# Fitting a helical minibinder to a Methanoregula response regulator

How do you grip an oily patch surrounded by charge? The site on this response regulator from Methanoregula presents a phenylalanine and several aliphatic side chains, bordered by glutamates and aspartates. A binder has to cover the nonpolar surface while leaving those acidic groups with either water or a suitable partner.

The target sequence is: MEDSMISALVVDPDPAMGSYISDICEKTGSFKVHTAESGEAALVWLFTNDVDVIVSGSRMPEMTGVELLRSLREQNLQIPFIFFTEEDSSALKNEAYINDAYGFITRRGTEKKPFLDLMRLMYWAAGYNDRMD

The starting design, a minibinder of 86 residues, is: SVEEVEEIIKKMAKKFKIVIEIIKEIRKGKADKEVSREILEEILKEVEEAIKEVEEIAKEVDDKKIKRKLGWAKVLKWIIKKALKR

The two are predicted to dock like this:
Amino acid sequence: MEDSMISALVVDPDPAMGSYISDICEKTGSFKVHTAESGEAALVWLFTNDVDVIVSGSRMPEMTGVELLRSLREQNLQIPFIFFTEEDSSALKNEAYINDAYGFITRRGTEKKPFLDLMRLMYWAAGYNDRMD
Amino acid sequence: SVEEVEEIIKKMAKKFKIVIEIIKEIRKGKADKEVSREILEEILKEVEEAIKEVEEIAKEVDDKKIKRKLGWAKVLKWIIKKALKR
Repeated sequence: MEDSMISALVVDPDPAMGSYISDICEKTGSFKVHTAESGEAALVWLFTNDVDVIVSGSRMPEMTGVELLRSLREQNLQIPFIFFTEEDSSALKNEAYINDAYGFITRRGTEKKPFLDLMRLMYWAAGYNDRMD
Repeated sequence: SVEEVEEIIKKMAKKFKIVIEIIKEIRKGKADKEVSREILEEILKEVEEAIKEVEEIAKEVDDKKIKRKLGWAKVLKWIIKKALKR
């Protein structure tokens, strides 16, 4: 039963946003979500837990999303990493690309389309490569 | 042995989780700075001892997975040190 679910780590400094993403993802029946409120908390979780996909904000107090991504890649962890952020800058997108981010989604408040796009991208990033038929 | 390292890693993970909760409470303004510092210093000592123990095992086992976990633990140790500077 559980082996068909996508394990996701959602990193956002706003606990309400993390909970919201977790709730809509889990309502699909396809995702098992852990939330972390910082890059440091995400690293601690990943120290002993495997996930299929990481969704992260870009601006966080102690460790930015790019710094988190770089830390993972420096440890040779190739987990698909998706930025989900209101920040919309070419510099950030370029840094994400350089560090092998899987995707980048710009959200505007709580408009629903970006959240639907996020879940689609999470599904493809996590399930397609690791779920060979 | 690799099993000894895995047990030490689990213990460190528990301490790191406590650190994250302390940092969270400090950010919310709910934590006493001096009490928080004392707890973080105690955890830092425990983590440093655990890292030393893993380093001794790594000399004997020469396992790439152990070395990677050791590097990861050292990164997380620096998170504690960063928190103590505040």

All the structures and effects described here are computed predictions, not measurements, and real binding may differ.

At the outset, the binder's first and third helices lie against the target. Its Ile9, Met12, Ala13, Phe16, Trp72, Ala73 and Leu76 gather around the target's Phe47, while its Lys24, Arg27 and Arg86 form salt bridges with target glutamates. A script chooses the substitutions, always in the binder, and each variant is compared with the parent sequence, meaning the best design so far.

## The helices around the target's Phe47

Suppose we can afford only variants that improve binding. Does one with glutamate in place of Lys24, histidine in place of Arg27 and tyrosine in place of Leu76 qualify? It doesn't; predicted binding falls sharply.

In the parent sequence, Lys24 and Arg27 pair with the target's Glu37 and Glu62, and Leu76 rests on its Leu43, Val44 and Phe47. The variant cannot be placed reliably on the target, so its contacts are unknown. Lost charge pairing and crowding by the tyrosine are both plausible causes.

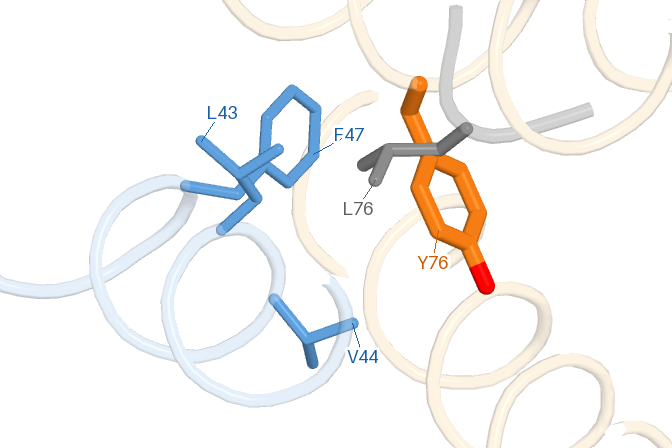
Tyrosine in place of the binder's Leu76, with the old side chain in gray, the new one in orange and the target's Leu43, Val44 and Phe47 in blue. Here and below, any dashes link polar atoms that lie close in one sampled model; the text follows the consensus of the predictions, so the two can differ.

Is a variant with tyrosine in place of Ile20, tryptophan in place of Arg68 and isoleucine in place of Leu76 a tighter or a looser binder than the parent sequence? Much looser, the model predicts.

Ile20 normally sits against the target's Glu40, Ala41 and Val44, while Arg68 only grazes its Gln75 and Asn76. No convincing complex emerges for the variant. The large rings may fit poorly, or isoleucine, which branches closer to the backbone than leucine, may upset the packing at position 76.

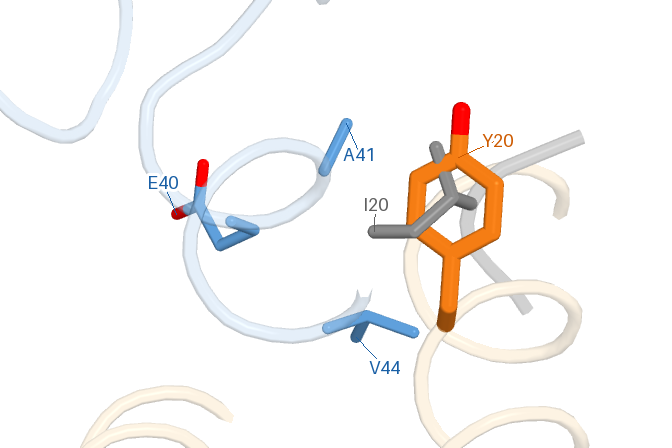
Tyrosine in place of Ile20, beside the target's Glu40, Ala41 and Val44.

Could methionine in place of Ile9, tyrosine in place of Trp72 and leucine in place of Ala73 boost binding? Yes, predicted binding rises, and all three substitutions enter the parent sequence.

All three positions touch the target's Phe47 before and after. Tyr72 also keeps the target's Leu46 and Leu77, but lacks the tryptophan's wider reach and its hydrogen bond to the backbone of target Leu43.

The whole binder shifts, bringing its Phe16, Lys17 and Lys74 against the target's Leu43, Val44 and Gln75, respectively. Meanwhile Ile20 leaves the target's Ala41 and Val44, and Lys24 loses its salt bridge. The new seating may be what helps, though no single substitution can take the credit.

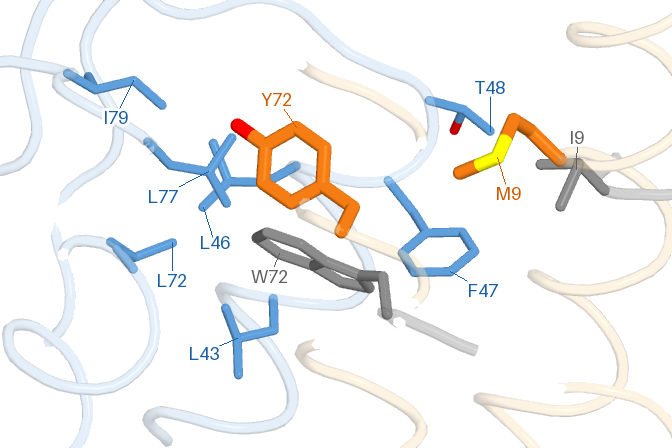
Tyrosine in place of Trp72 and methionine in place of Ile9, with target residues including Leu43, Leu46, Phe47 and Leu77.

Is binding worse or better with tryptophan in place of Phe16, histidine in place of Ile20 and phenylalanine in place of Arg68? Far worse, by prediction.

In the parent sequence, Phe16 covers the target's Leu43, Val44 and Phe47, and Ile20 touches its Glu40. Arg68 now lies on the target's Leu77 and pairs with its Asp133. The variant has no dependable bound structure, but phenylalanine cannot make that salt bridge, and tryptophan may be too bulky at position 16.

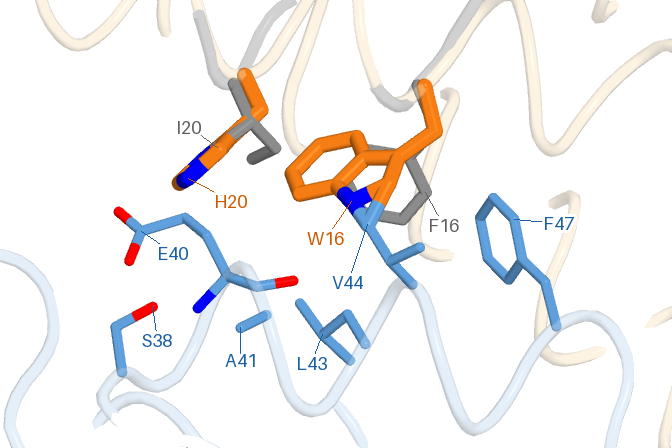
Tryptophan in place of Phe16 and histidine in place of Ile20, near the target's Glu40, Leu43, Val44 and Phe47.

## The third helix and the acidic border

Here is a claim: a variant with asparagine in place of Arg68, phenylalanine in place of Gly71 and aspartate in place of Tyr72 binds about as well as the parent sequence. True or false? False; it is expected to bind far more weakly.

Tyr72 ordinarily lies on the target's Leu46, Phe47 and Leu77, a nonpolar surface that offers a carboxylate little in return for shedding water. The variant also removes Arg68's charge and adds a ring where Gly71 just brushes the target. Any of these could explain why the model cannot settle on a complex.

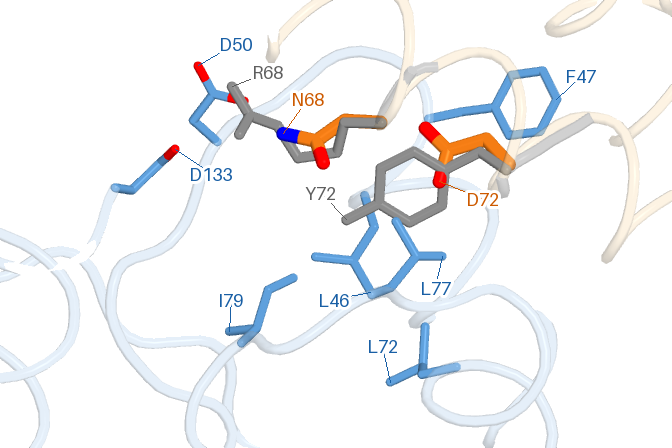
Aspartate in place of Tyr72 and asparagine in place of Arg68, laid onto the parent sequence's pose beside the target's Leu46, Phe47, Leu77 and Asp133.

On a budget reserved for improvements, does a variant with valine in place of Met9, lysine in place of Arg27 and aspartate in place of Gly71 make the cut? It doesn't; computed binding drops steeply.

Met9 reaches the target's Phe47 in the parent sequence, and Arg27 pairs with its Glu62. Valine may be too short, and aspartate brings a charge close to the target's Leu77. The variant's placement is too uncertain to say whether lysine keeps the salt bridge.

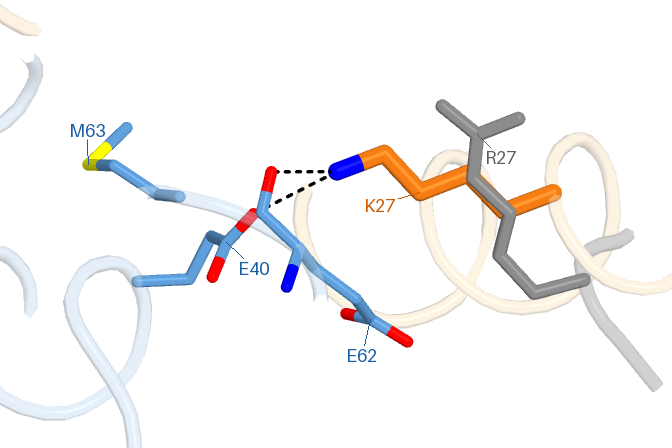
Lysine in place of Arg27, with the target's Glu40, Glu62 and Met63.

Do leucine in place of Arg27 and aspartate in place of Val75 make a tighter or a looser binder? Looser, according to the prediction.

Leu27 gives up the salt bridge to the target's Glu62 and finds no lasting contact instead. Val75 touches the target's Leu43, Ser71 and Gln75, whereas Asp75 retains only Gln75. The variant probably suffers from removing a charge where one is useful, adding one where nonpolar packing is useful, or both.

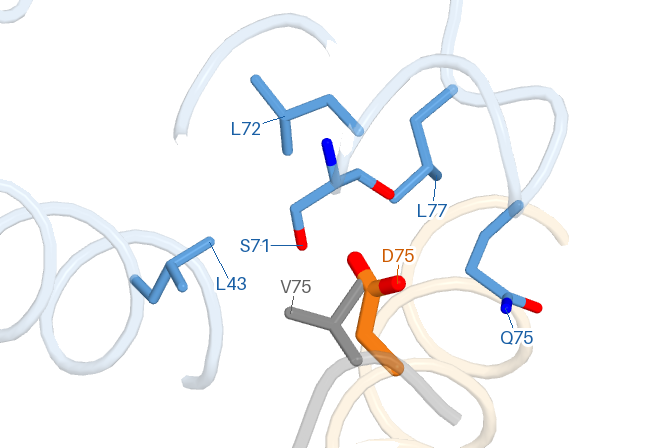
Aspartate in place of Val75, among the target's Leu43, Ser71, Leu72, Gln75 and Leu77.

Might threonine in place of Phe16, arginine in place of Tyr72 and tryptophan in place of Leu76 strengthen binding? No, they are predicted to weaken it greatly.

All three original side chains touch the target's Phe47. Making one smaller, one charged and one bulkier probably dismantles the fit around that ring, although there is no trustworthy structure of the new complex to check.

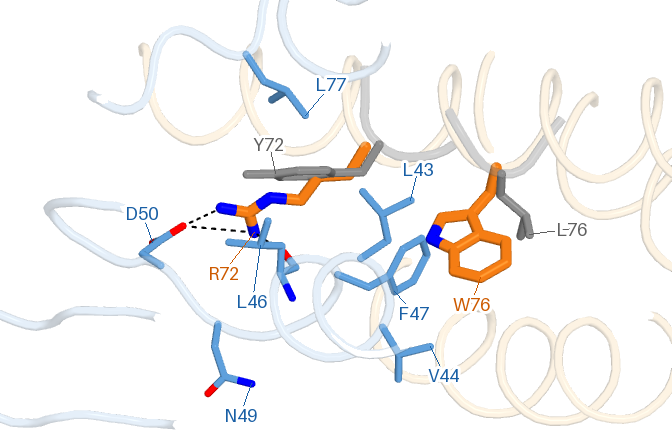
Arginine in place of Tyr72 and tryptophan in place of Leu76, near the target's Leu43, Val44, Leu46, Phe47 and Leu77.

## The middle of the first helix and the interface edges

Does binding get worse or better with phenylalanine in place of Ile20 and lysine in place of Glu34? Better, in the model, and both substitutions are carried forward.

Phe20 keeps the contact with the target's Glu40 and extends to its Met63, whose flexible, sulfur-containing side chain is a good partner for an aromatic ring. Elsewhere, the binder's Lys69 gains a hydrogen bond to the backbone of target Leu46 and a contact with target Phe47, and its Tyr72 reaches target Leu72. Position 34, on the second helix, has no persistent target contact before or after. Phe20 is therefore the likelier contributor, though the two are not tested apart.

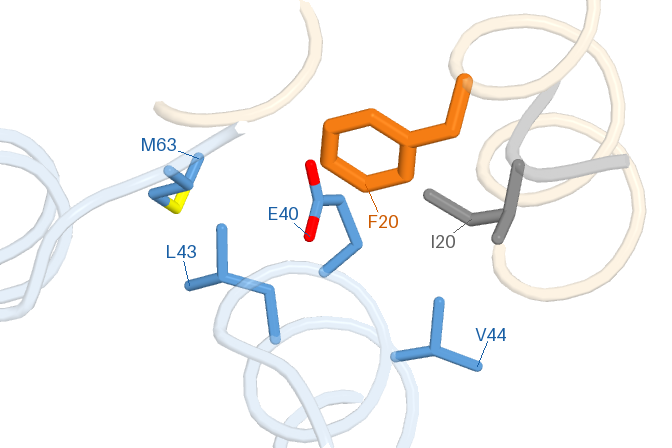
Phenylalanine in place of Ile20, with the target's Glu40, Leu43, Val44 and Met63.

True or false: a variant with arginine in place of Glu21 binds about as well as the parent sequence? True; predicted binding is about equal, and Glu21 stays.

Neither side chain at this first-helix position engages the target steadily. Even a full charge reversal seems to matter little without a partner nearby.

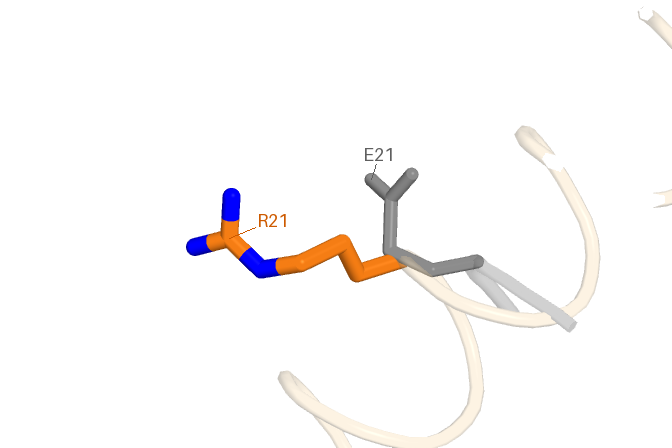
Arginine in place of Glu21, with no target residue close enough to be drawn.

If only gains are worth paying for, does serine in place of Trp78 qualify? It does; predicted binding goes up, and Ser78 joins the parent sequence.

Trp78, on the third helix, leans on the target's Ser71, while the serine merely skims its Gln75. The binder's Lys69 also loses its recently gained hydrogen bond and packing. The improvement belongs to this one substitution, yet the contacts do not explain it.

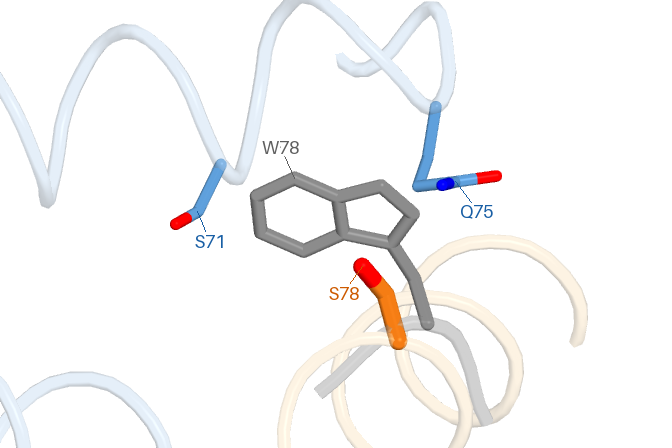
Serine in place of Trp78, beside the target's Ser71 and Gln75.

With methionine in place of Phe20, lysine in place of Arg27 and arginine in place of Lys69, is the binder tighter or looser? It is modelled as looser.

In the current parent sequence, Phe20 touches the target's Glu40 and Val44, and Met20 keeps only Glu40. Lys27 preserves the salt bridge to target Glu62 but loses arginine's hydrogen bond to that residue's backbone. Arg69 retains the pairing with target Asp50 and adds contacts with the target's Leu46, Phe47 and Thr48. Those additions do not yield a better design, perhaps because the losses on the first helix outweigh them.

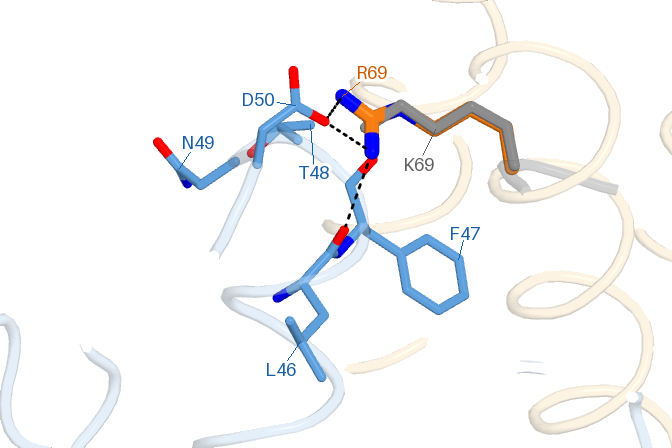
Arginine in place of Lys69, alongside the target's Leu46, Phe47, Thr48, Asn49 and Asp50.

Could serine in place of Lys24 give binding a boost? No, binding is expected to stay level, so Lys24 remains.

This lysine lost its salt bridge to the target's Glu37 when the binder shifted. Both it and the serine make only glancing contact with target Glu62, so there appears to be little left to lose.

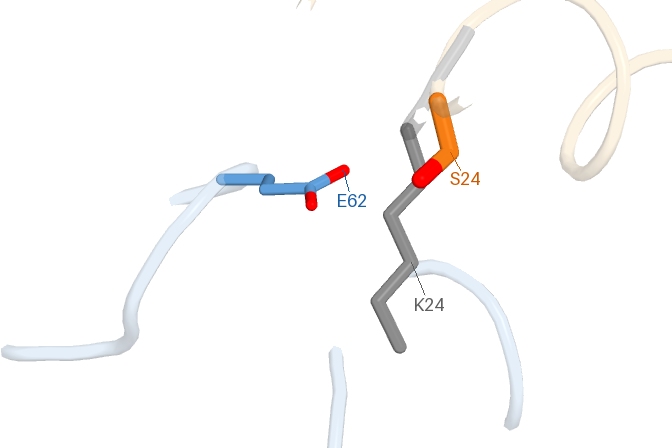
Serine in place of Lys24, near the target's Glu62.

## The surface over the target's Val44 and Phe47

Is binding worse or better with asparagine in place of Met9, phenylalanine in place of Arg68 and methionine in place of Leu73? Much worse, the calculation says.

Asn9 still touches the target's Phe47 and adds a hydrogen bond to its backbone, and Met73 meets that residue more fully than Leu73 does. However, Phe68 hardly reaches target Leu77, where the arginine rests, and the binder's Lys69 loses its salt bridge to target Asp50. These losses, or the cost of burying a polar amide, may account for the drop.

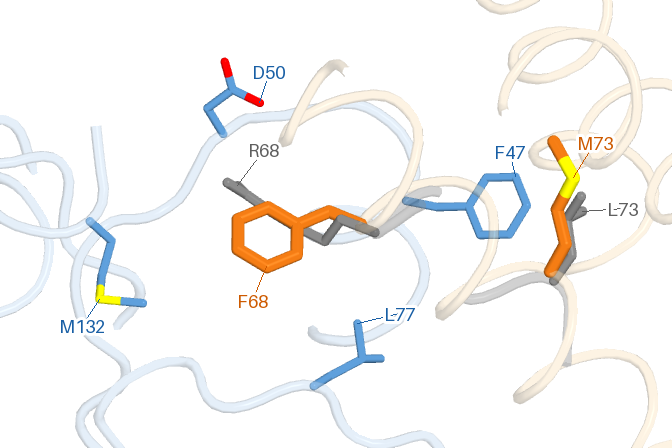
Phenylalanine in place of Arg68 and methionine in place of Leu73, with the target's Phe47, Asp50, Leu77 and Met132.

Consider the claim that leucine in place of Phe16, glutamate in place of Lys33 and glutamate in place of Val35 leave binding about the same. Is it true? No; the variant is predicted to bind better and becomes the parent sequence.

Leu16 touches the same target residues as the phenylalanine: Leu43, Val44 and Phe47. Positions 33 and 35, on the second helix, hold no steady contact with the target in either design. Leucine may fit more comfortably, or the glutamates may act indirectly, but the contacts cannot decide between these ideas.

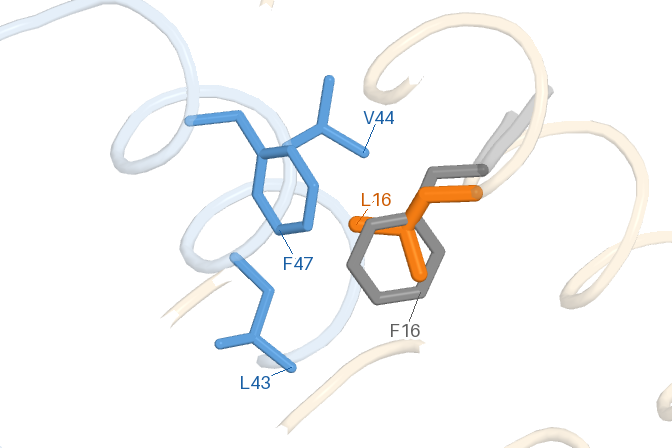
Leucine in place of Phe16, against the target's Leu43, Val44 and Phe47.

Does a variant with phenylalanine in place of Leu16, proline in place of Lys17 and methionine in place of Phe20 earn a share of a budget kept for better binders? It doesn't; predicted binding falls a long way.

Positions 16 and 17 keep their target partners, but Met20 misses the target's Met63, and the binder's Arg68 loses touch with target Ile79. Proline is a natural suspect, since it lacks the backbone hydrogen that helps hold a helix together, though its effect is not isolated here.

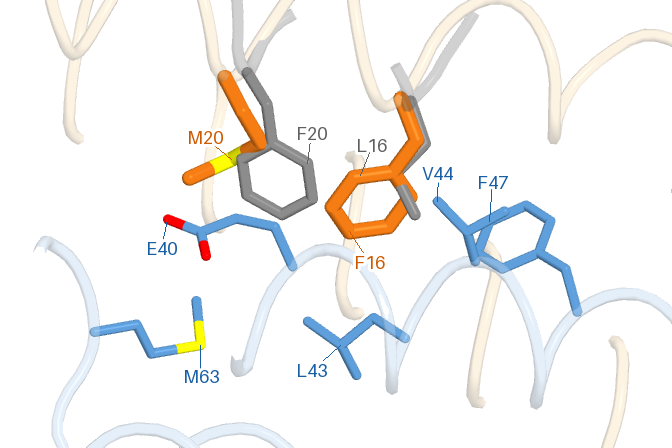
Phenylalanine in place of Leu16 and methionine in place of Phe20, with the target's Glu40, Leu43, Val44, Phe47 and Met63.

## The whole interface

The best design overall carries Met9, Leu16, Phe20, Glu33, Lys34, Glu35, Tyr72, Leu73 and Ser78 as its substitutions. It is predicted to bind far better than the starting design, and its interface is modelled with confidence.

Its sequence is: SVEEVEEIMKKMAKKLKIVFEIIKEIRKGKADEKESREILEEILKEVEEAIKEVEEIAKEVDDKKIKRKLGYLKVLKSIIKKALKR

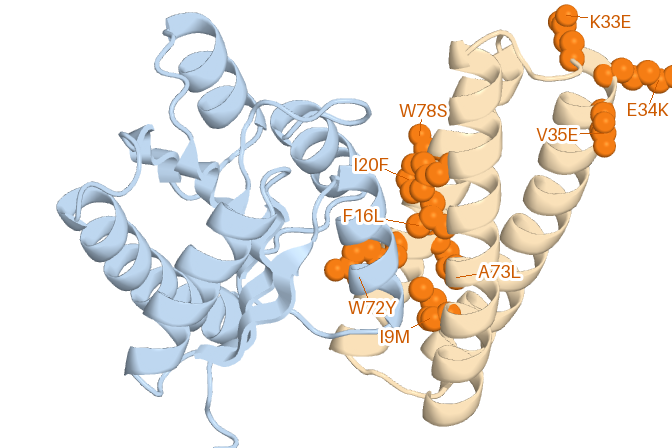
The final complex, with the target in pale blue, the binder in pale orange and the side chains that differ from the start as orange spheres.

The predictions favor a binder that surrounds the target's Phe47 with nonpolar side chains, here Met9, Met12, Ala13, Leu16, Leu76 and the ring of Tyr72. The binder's Val75 extends this packing to target Leu43, and an aromatic ring at position 20 reaches target Met63. Bigger is not always better: the favored design has smaller side chains than the start at positions 16, 72 and 78.

Around the edge, the predictions favor positive charges with a specific partner. The binder's Arg27 pairs with target Glu62, its Lys65 and Lys69 with target Asp50, and its Lys82 with target Glu74. Its Arg68 lies along the target's Leu77 and Ile79 and hydrogen-bonds to the backbone of target Val51.

The warnings are less certain, because they come from combined substitutions. Every variant that replaces the binder's Arg27, Arg68 or Leu76 is predicted to bind worse. The predictions also argue against charge at binder positions 72 and 75, short or polar replacements for Met9, and proline within the first helix.